# Fitting a minibinder to tail tubular protein A

The surface in question on tail tubular protein A is a mostly hydrophobic helix face, with a polar loop at one end and acidic side chains along its edges. A 68-residue minibinder covers it with a strand and two helices. All structures and outcomes here are computed predictions, and none comes from an experiment.

The target sequence, possibly one domain of the protein: MTKLEAVNLILRALSEHTVSSVDTRHPSVVLALAKLDIARQEVLSEGWWFNNIAVTLNYETDGRIAYPTDMLAFVPDRYECIVRSGYLYNTHAQSFVFTENVSGVATYDLSWDDLPNAAQRLVAYQAAISAYADDLGDKAPDSITAGYGLAQSQLSAGHMRQRRYNARSRPAWFRYESARRG

The starting binder: DDYFEFPFYDDDGDDDDRLVTLRVREDGTDDDLERLIDRTKSASVRRILRPFKNAAELLRFLRRLEDQ

Structure prediction before any mutation:
Amino acid sequence: MTKLEAVNLILRALSEHTVSSVDTRHPSVVLALAKLDIARQEVLSEGWWFNNIAVTLNYETDGRIAYPTDMLAFVPDRYECIVRSGYLYNTHAQSFVFTENVSGVATYDLSWDDLPNAAQRLVAYQAAISAYADDLGDKAPDSITAGYGLAQSQLSAGHMRQRRYNARSRPAWFRYESARRG
Amino acid sequence: DDYFEFPFYDDDGDDDDRLVTLRVREDGTDDDLERLIDRTKSASVRRILRPFKNAAELLRFLRRLEDQ
């Protein structure tokens, strides 16, 4: 789904004229872009196979670990941490100072073009529902809510397929299945 | 004293090329967002302001649009 198609989905939900290009001088286009931006952050913050990545954060010469601006969340393997003033803060030690790099799982923010198609659709329908609720009332039309439900099911199915594939690629699973058959 | 300015087409006028300008303080210290909405005369521009919790979020969003 292109960003233009997503903008026009939102404009149709609001009963506004659709556009031929994403022109930020049109107030309606900027409203749609704002709704897409908010919905993208909401969808990505849940964490999916495509934006949850194992990473190692490097400590600086003063012992501090800078928190990347494109990370929505980080779950360290070994420490209890929060983010303070753009740096990791070890809550147990009550310190900004680390003596080693910190590994964990990051949840990344991604641009529109880096989203899988199912995620782009989910973001677009979620934005349309939100825009409709803000301007017109609590209930989006059935066609929009049906599109949202389909997009959510497709993204969830993709996520579950990726998890099942990773589980099956381990040699122990293969040996078990071979022994059971024979 | 310093304002970030963002231009829009004037949807209320007869002139297709006329622009109206949203002005937001660069330090993000505008009063609550409702007062910014009340000062904004264009109905279509006022709609843009509703999704944001505060002027600082609005400013960050508009700056990202200019950078793209």
């Amino acid at each position: 789904m292109t960003k233009l198609e997503a903008v026009n989905l939102i404009l149709r939900a609001l009963s506004e004229h659709t556009v031929s290009s994403v022109d930020t001088r049109h107030p309606s286009v900027v409203l749609a872009l704002a709704k897409l931006d908010i919905a993208r952050q909401e969808v990505l913050s849940e964490g999916w196979w495509f934006n949850n990545i194992a990473v190692t954060l490097n400590y600086e010469t003063d012992g501090r670990i800078a928190y990347p601006t494109d990370m929505l969340a980080f779950v360290p393997d070994r420490y209890e941490c929060i983010v303070r003033s753009g740096y990791l803060y070890n809550t147990h030690a009550q310190s900004f100072v680390f003596t080693e790099n910190v590994s964990g799982v990051a949840t990344y923010d991604l641009s529109w073009d880096d989203l899988p198609n199912a995620a782009q659709r989910l973001v677009a329908y979620q934005a349309a529902i939100s825009a409709y609720a803000d301007d017109l009332g609590d209930k989006a039309p059935d066609s929009i809510t049906a599109g949202y439900g389909l997009a959510q099911s497709q993204l969830s199915a993709g996520h579950m397929r990726q998890r099942r594939y990773n589980a099956r690629s381990r040699p122990a699973w293969f040996r078990y299945e071979s022994a059971r058959r024979g | 004293d310093d304002y970030f300015e963002f231009p829009f087409y004037d949807d209320d006028g007869d002139d297709d090329d006329r622009l109206v300008t949203l002005r937001v303080r660069e330090d993000g210290t505008d009063d609550d967002l409702e007062r910014l909405i009340d000062r904004t005369k264009s109905a279509s521009v006022r709609r843009i302001l509703r999704p944001f919790k505060n002027a600082a979020e609005l400013l960050r969003f508009l700056r990202r649009l200019e950078d793209q």

Each design adds mutations to the template, the best binder so far, and is compared with it.

## 1. What does R47W/R64H do?

The binder's R47 forms salt bridges with target E16 and D135 and rests against L31, while its R64 pairs with target D37. The change is expected to hurt badly, and the model cannot place the binder reliably. Tryptophan is neutral and histidine mostly so, which probably leaves those acids without partners.

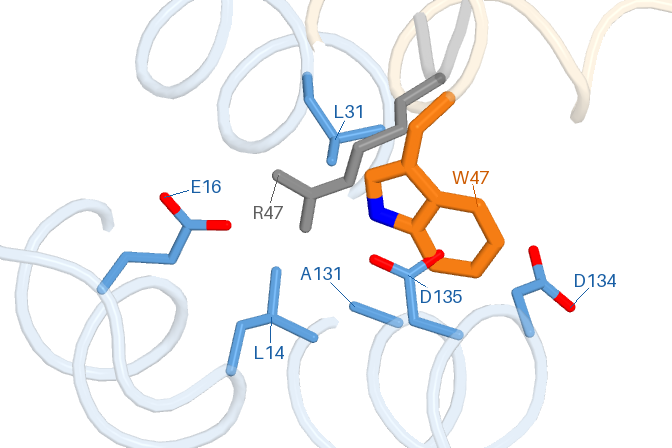
R47W on the template's pose near target E16, L31 and D135, with the old side chain gray, the new one orange and target residues blue. Here and below, any dashes link polar atoms that lie close in one sampled model; a bond that most other predictions lack is treated as absent in the text.

## 2. How does S44Y/F61W/L65T fare?

Binder S44 touches target P27, F61 covers V30, L33 and A34, and L65 meets V30 and L33. The predicted effect is strongly negative, with no dependable binding position. Two larger rings may crowd the helix face, while threonine offers it less hydrophobic surface.

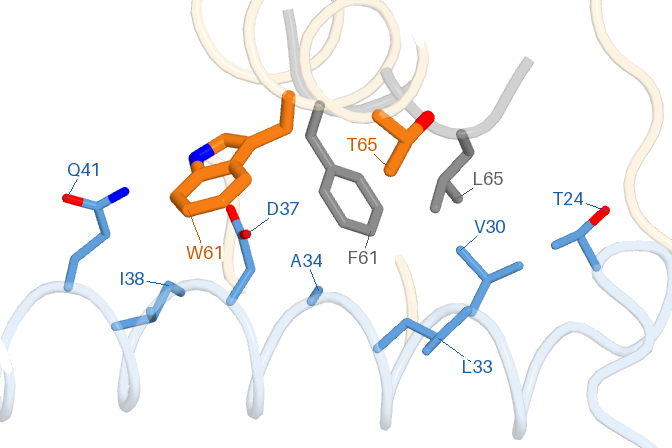
F61W and L65T on the template's pose, beside target V30, L33 and A34.

## 3. What comes of R47E/R50Y?

Both binder arginines pair with target D135, and R47 also reaches E16. This design is far less likely to bind, by the model, and its placement is uncertain. Glutamate would face two acids, so repulsion is a plausible cause.

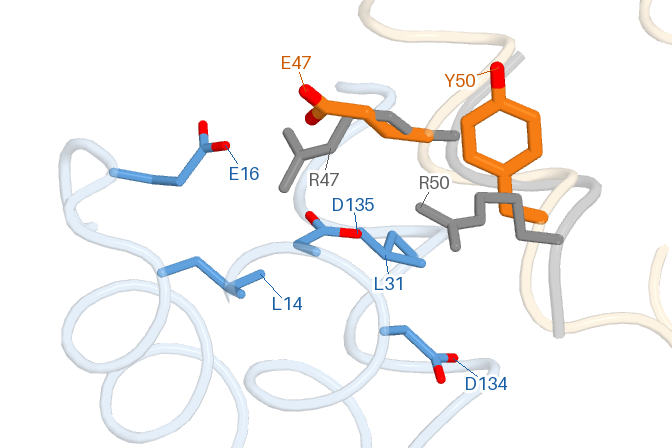
R47E and R50Y on the template's pose, near target E16 and D135.

## 4. What about F8V/R47W?

Binder F8 lies against target P27 and V30, and R47 bridges E16 and D135. The pair is expected to hurt a great deal. No clear docking emerges, perhaps because hydrophobic coverage and a positive charge go together.

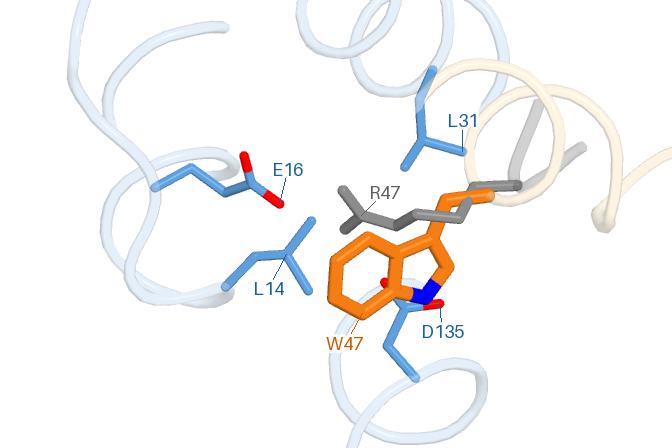
R47W on the template's pose, with target L14, E16, L31 and D135.

## 5. Where does P7E/Y9E/R47I lead?

Binder P7 only grazes target T24 and R25. Y9 hydrogen-bonds to target D23, pairs backbones with R25 and leans on R25 and H26, while R47 holds its two acids. Predicted binding falls sharply, and the model settles on no trustworthy arrangement. Adding two acids and removing a base probably suits this acid-edged patch poorly.

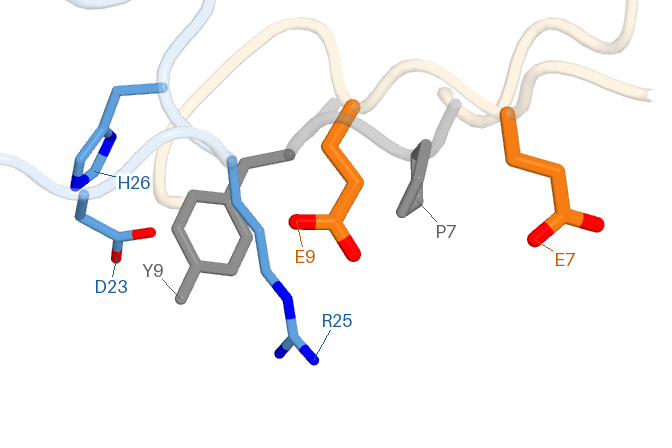
Y9E and P7E on the template's pose, by target D23, R25 and H26.

## 6. What happens with S44N/R50V/Q68S?

Binder S44 sits on target P27, R50 pairs with D135, and Q68 brushes K3. The predicted effect is large and negative. The binder shifts position, with N44 skimming target R180, S68 skimming R175 and V50 finding no lasting partner. Losing a salt bridge may help unseat it.

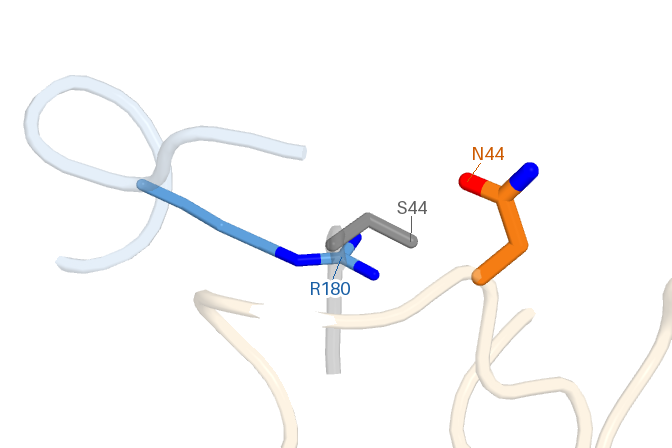
S44N near target R180, with the old binder overlaid on this design's pose.

## 7. What does Y9E/L65W bring?

Binder Y9 engages the target loop at D23, R25 and H26, and L65 contacts V30 and L33. Together the mutations are expected to hurt.

E9 keeps the backbone pairing and loop packing but trades the hydrogen bond to target D23 for one to H26. W65 leaves V30, touching T24, R25 and L33. Binder F6 moves from target T24 to R25 and V30, and binder E66 gains a salt bridge with R25. These new contacts apparently do not repay the losses.

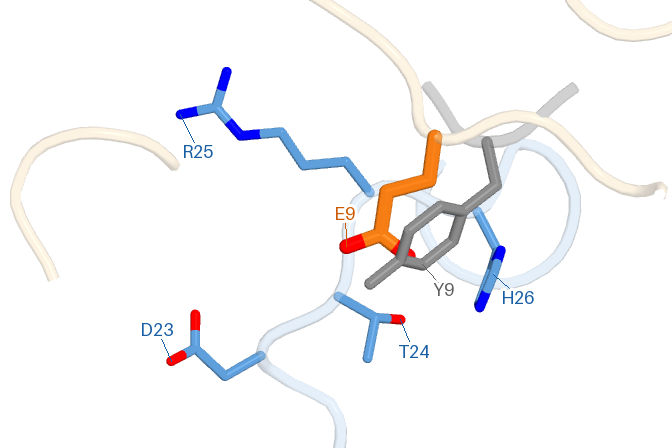
Y9E among target D23, T24, R25 and H26.

## 8. How does P7A/F8A/R64G turn out?

Binder P7 lightly touches the target loop, F8 covers target P27 and V30, and R64 pairs with D37. By the model, binding becomes much less likely, and the binder has no reliable seat. A ring and a salt bridge are gone, and glycine may also loosen the binder's helix.

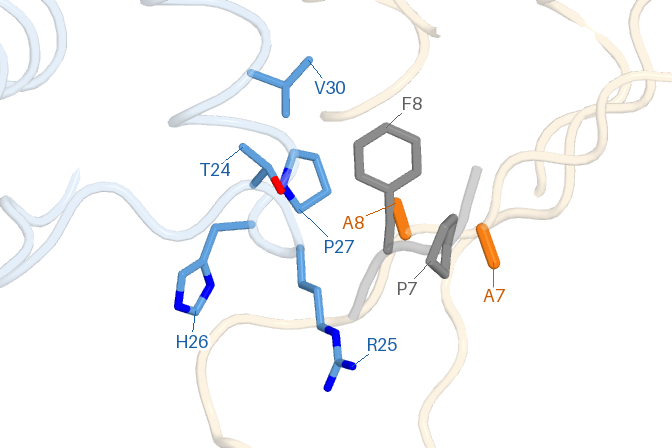
F8A and P7A on the template's pose, near target R25, P27 and V30.

## 9. What follows from F6A/F52M/Q68V?

Binder F6 rests on target T24 and F52 on A34, while Q68 scarcely reaches K3. The predicted effect is heavily negative. The binder docks differently, and none of the new residues holds a consistent contact. The two rings may have helped fix its orientation.

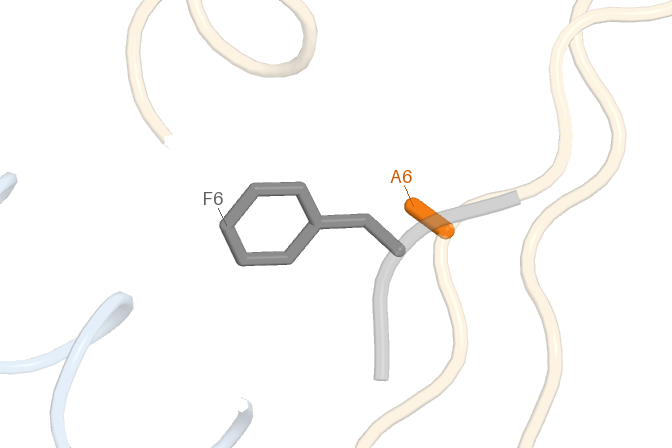
F6A, with the old binder overlaid on this design's pose and no target residue close enough to draw.

## 10. What is the effect of P51T/F52I/R64H?

Binder P51 meets target K35, F52 meets A34, and R64 pairs with D37. The trio is expected to hurt severely, leaving the complex poorly defined. Loss of the ring or the charge could be responsible, as could polar threonine at a packing position.

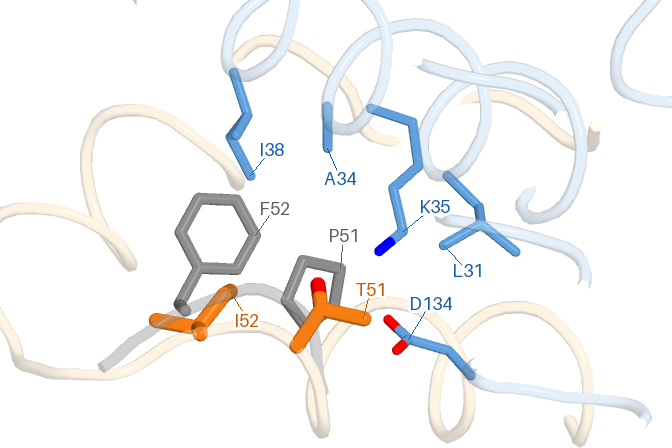
P51T and F52I on the template's pose, beside target A34 and K35.

## 11. What does P7W/R64K change?

Binder P7 sits at the fringe of target T24 and R25, and R64 bridges to D37. This binder is much less likely to bind, by the model, which cannot dock it with confidence. Lysine keeps the charge, so arginine's shape may matter, or tryptophan may disturb the strand.

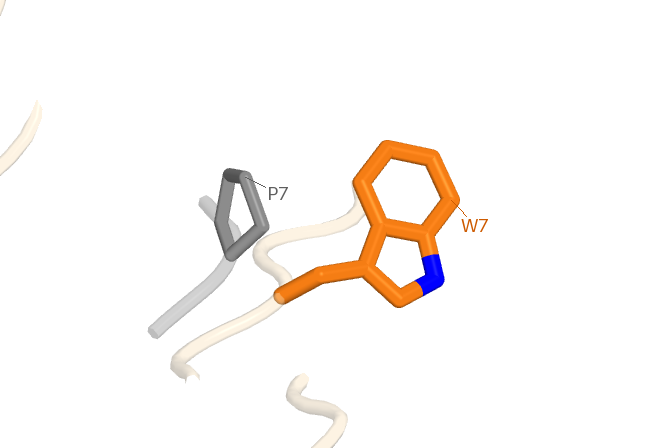
P7W on the template's pose, with no target residue close enough to draw.

## 12. How does F6Q/F8W play out?

Binder F6 contacts target T24, and F8 contacts P27 and V30. The predicted effect is again strongly negative, with no convincing placement. Position 8 may have little room for a larger ring, though F6Q could share the blame.

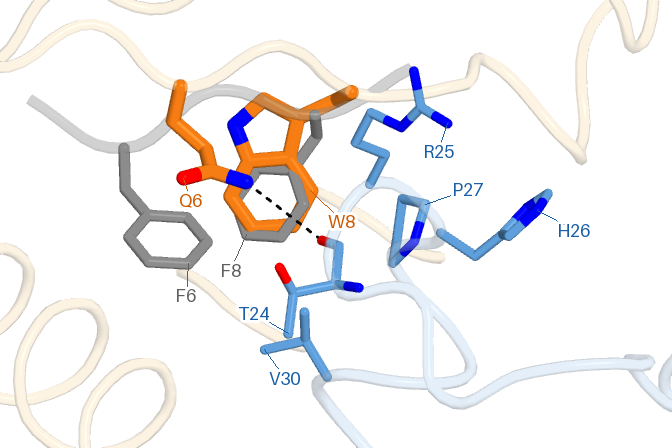
F8W and F6Q near target T24, P27 and V30.

## 13. What comes of D11L/R47K?

Binder D11 has no regular partner on the target, whereas R47 touches E16, L31 and D135. The combination is expected to help, and it becomes the template.

L11 now lies against target P27, and binder Y9 adds packing with D23. K47 keeps only the D135 salt bridge. The new hydrophobic contact plausibly outweighs what lysine gives up, although neither mutation is tried alone.

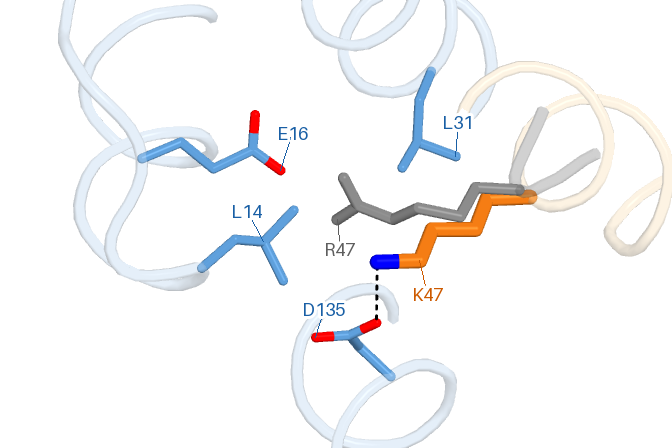
R47K with target E16, L31 and D135.

## 14. What about F6Q/P51L/F61V?

In the new template, binder F6 touches target T24, P51 touches K35, and F61 spans V30, L33, A34 and D37. The predicted effect is negative, so the template stays.

Q6 hydrogen-bonds to the backbone of target T24, L51 contacts L31 and D135, and binder L65 picks up L33. V61 reaches only A34, and this thinner cover of the helix face is a likely cost.

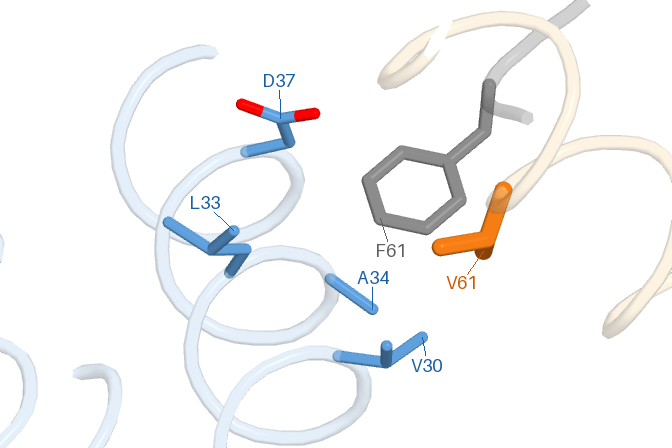
F61V opposite target V30, L33, A34 and D37.

## 15. How does K47R/I48V/P51V fare?

Binder K47 pairs with target D135, I48 covers P27, V30 and L31, and P51 meets K35. This design is more likely to bind, by the model, and its mutations are kept.

R47 regains target E16 and L31 alongside D135, while both valines preserve their predecessors' contacts. Arginine's broader reach may explain the gain, but the valines could contribute too.

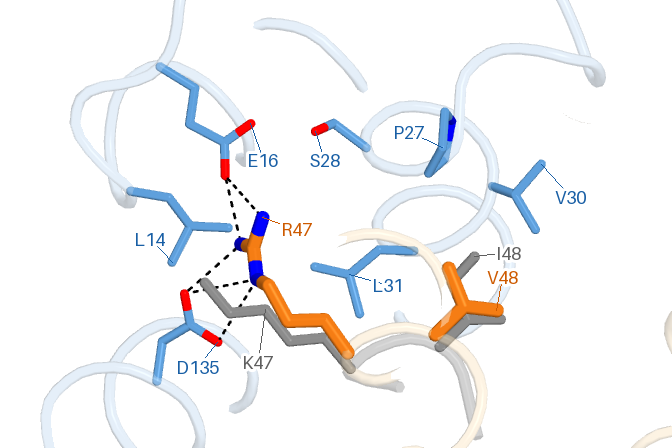
I48V and K47R near target E16, P27, V30, L31 and D135.

## What this target wants

Design 15 is the best overall. It differs from the start by D11L/I48V/P51V and has a confidently modelled interface, with better predicted binding.

Its sequence: DDYFEFPFYDLDGDDDDRLVTLRVREDGTDDDLERLIDRTKSASVRRVLRVFKNAAELLRFLRRLEDQ

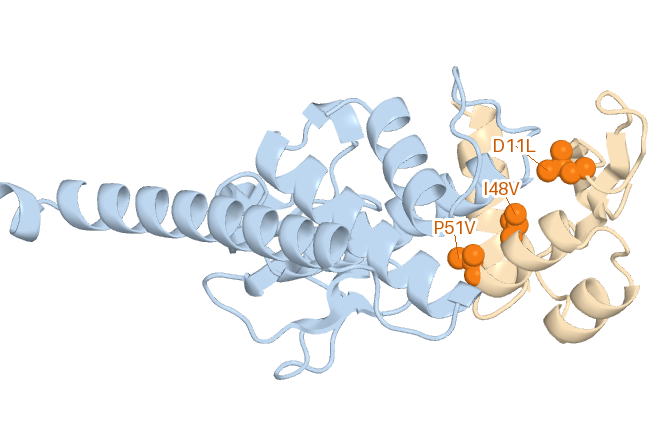
The final complex, with the target pale blue, the binder pale orange and side chains that differ from the start as orange spheres.

The predictions favor hydrophobic cover over the target helix from P27 to K35. Binder F8, F52 and F61 supply rings, L11, V48, V51 and L65 supply aliphatic side chains, and small S44 fits beside target P27. At the target loop, they favor binder F6 against T24 and Y9 bonding to D23 and the R25 backbone.

Along the edges, they favor positive charge: binder R47 for target E16 and D135, and R64 for D37. Lysine is tolerated at 47, at least alongside L11.

The changes to avoid are neutral or acidic residues at 47, glutamate at 9, and replacement of R50, R64 or the interface phenylalanines. Every design changes several residues at once, so these preferences are inferences from combinations.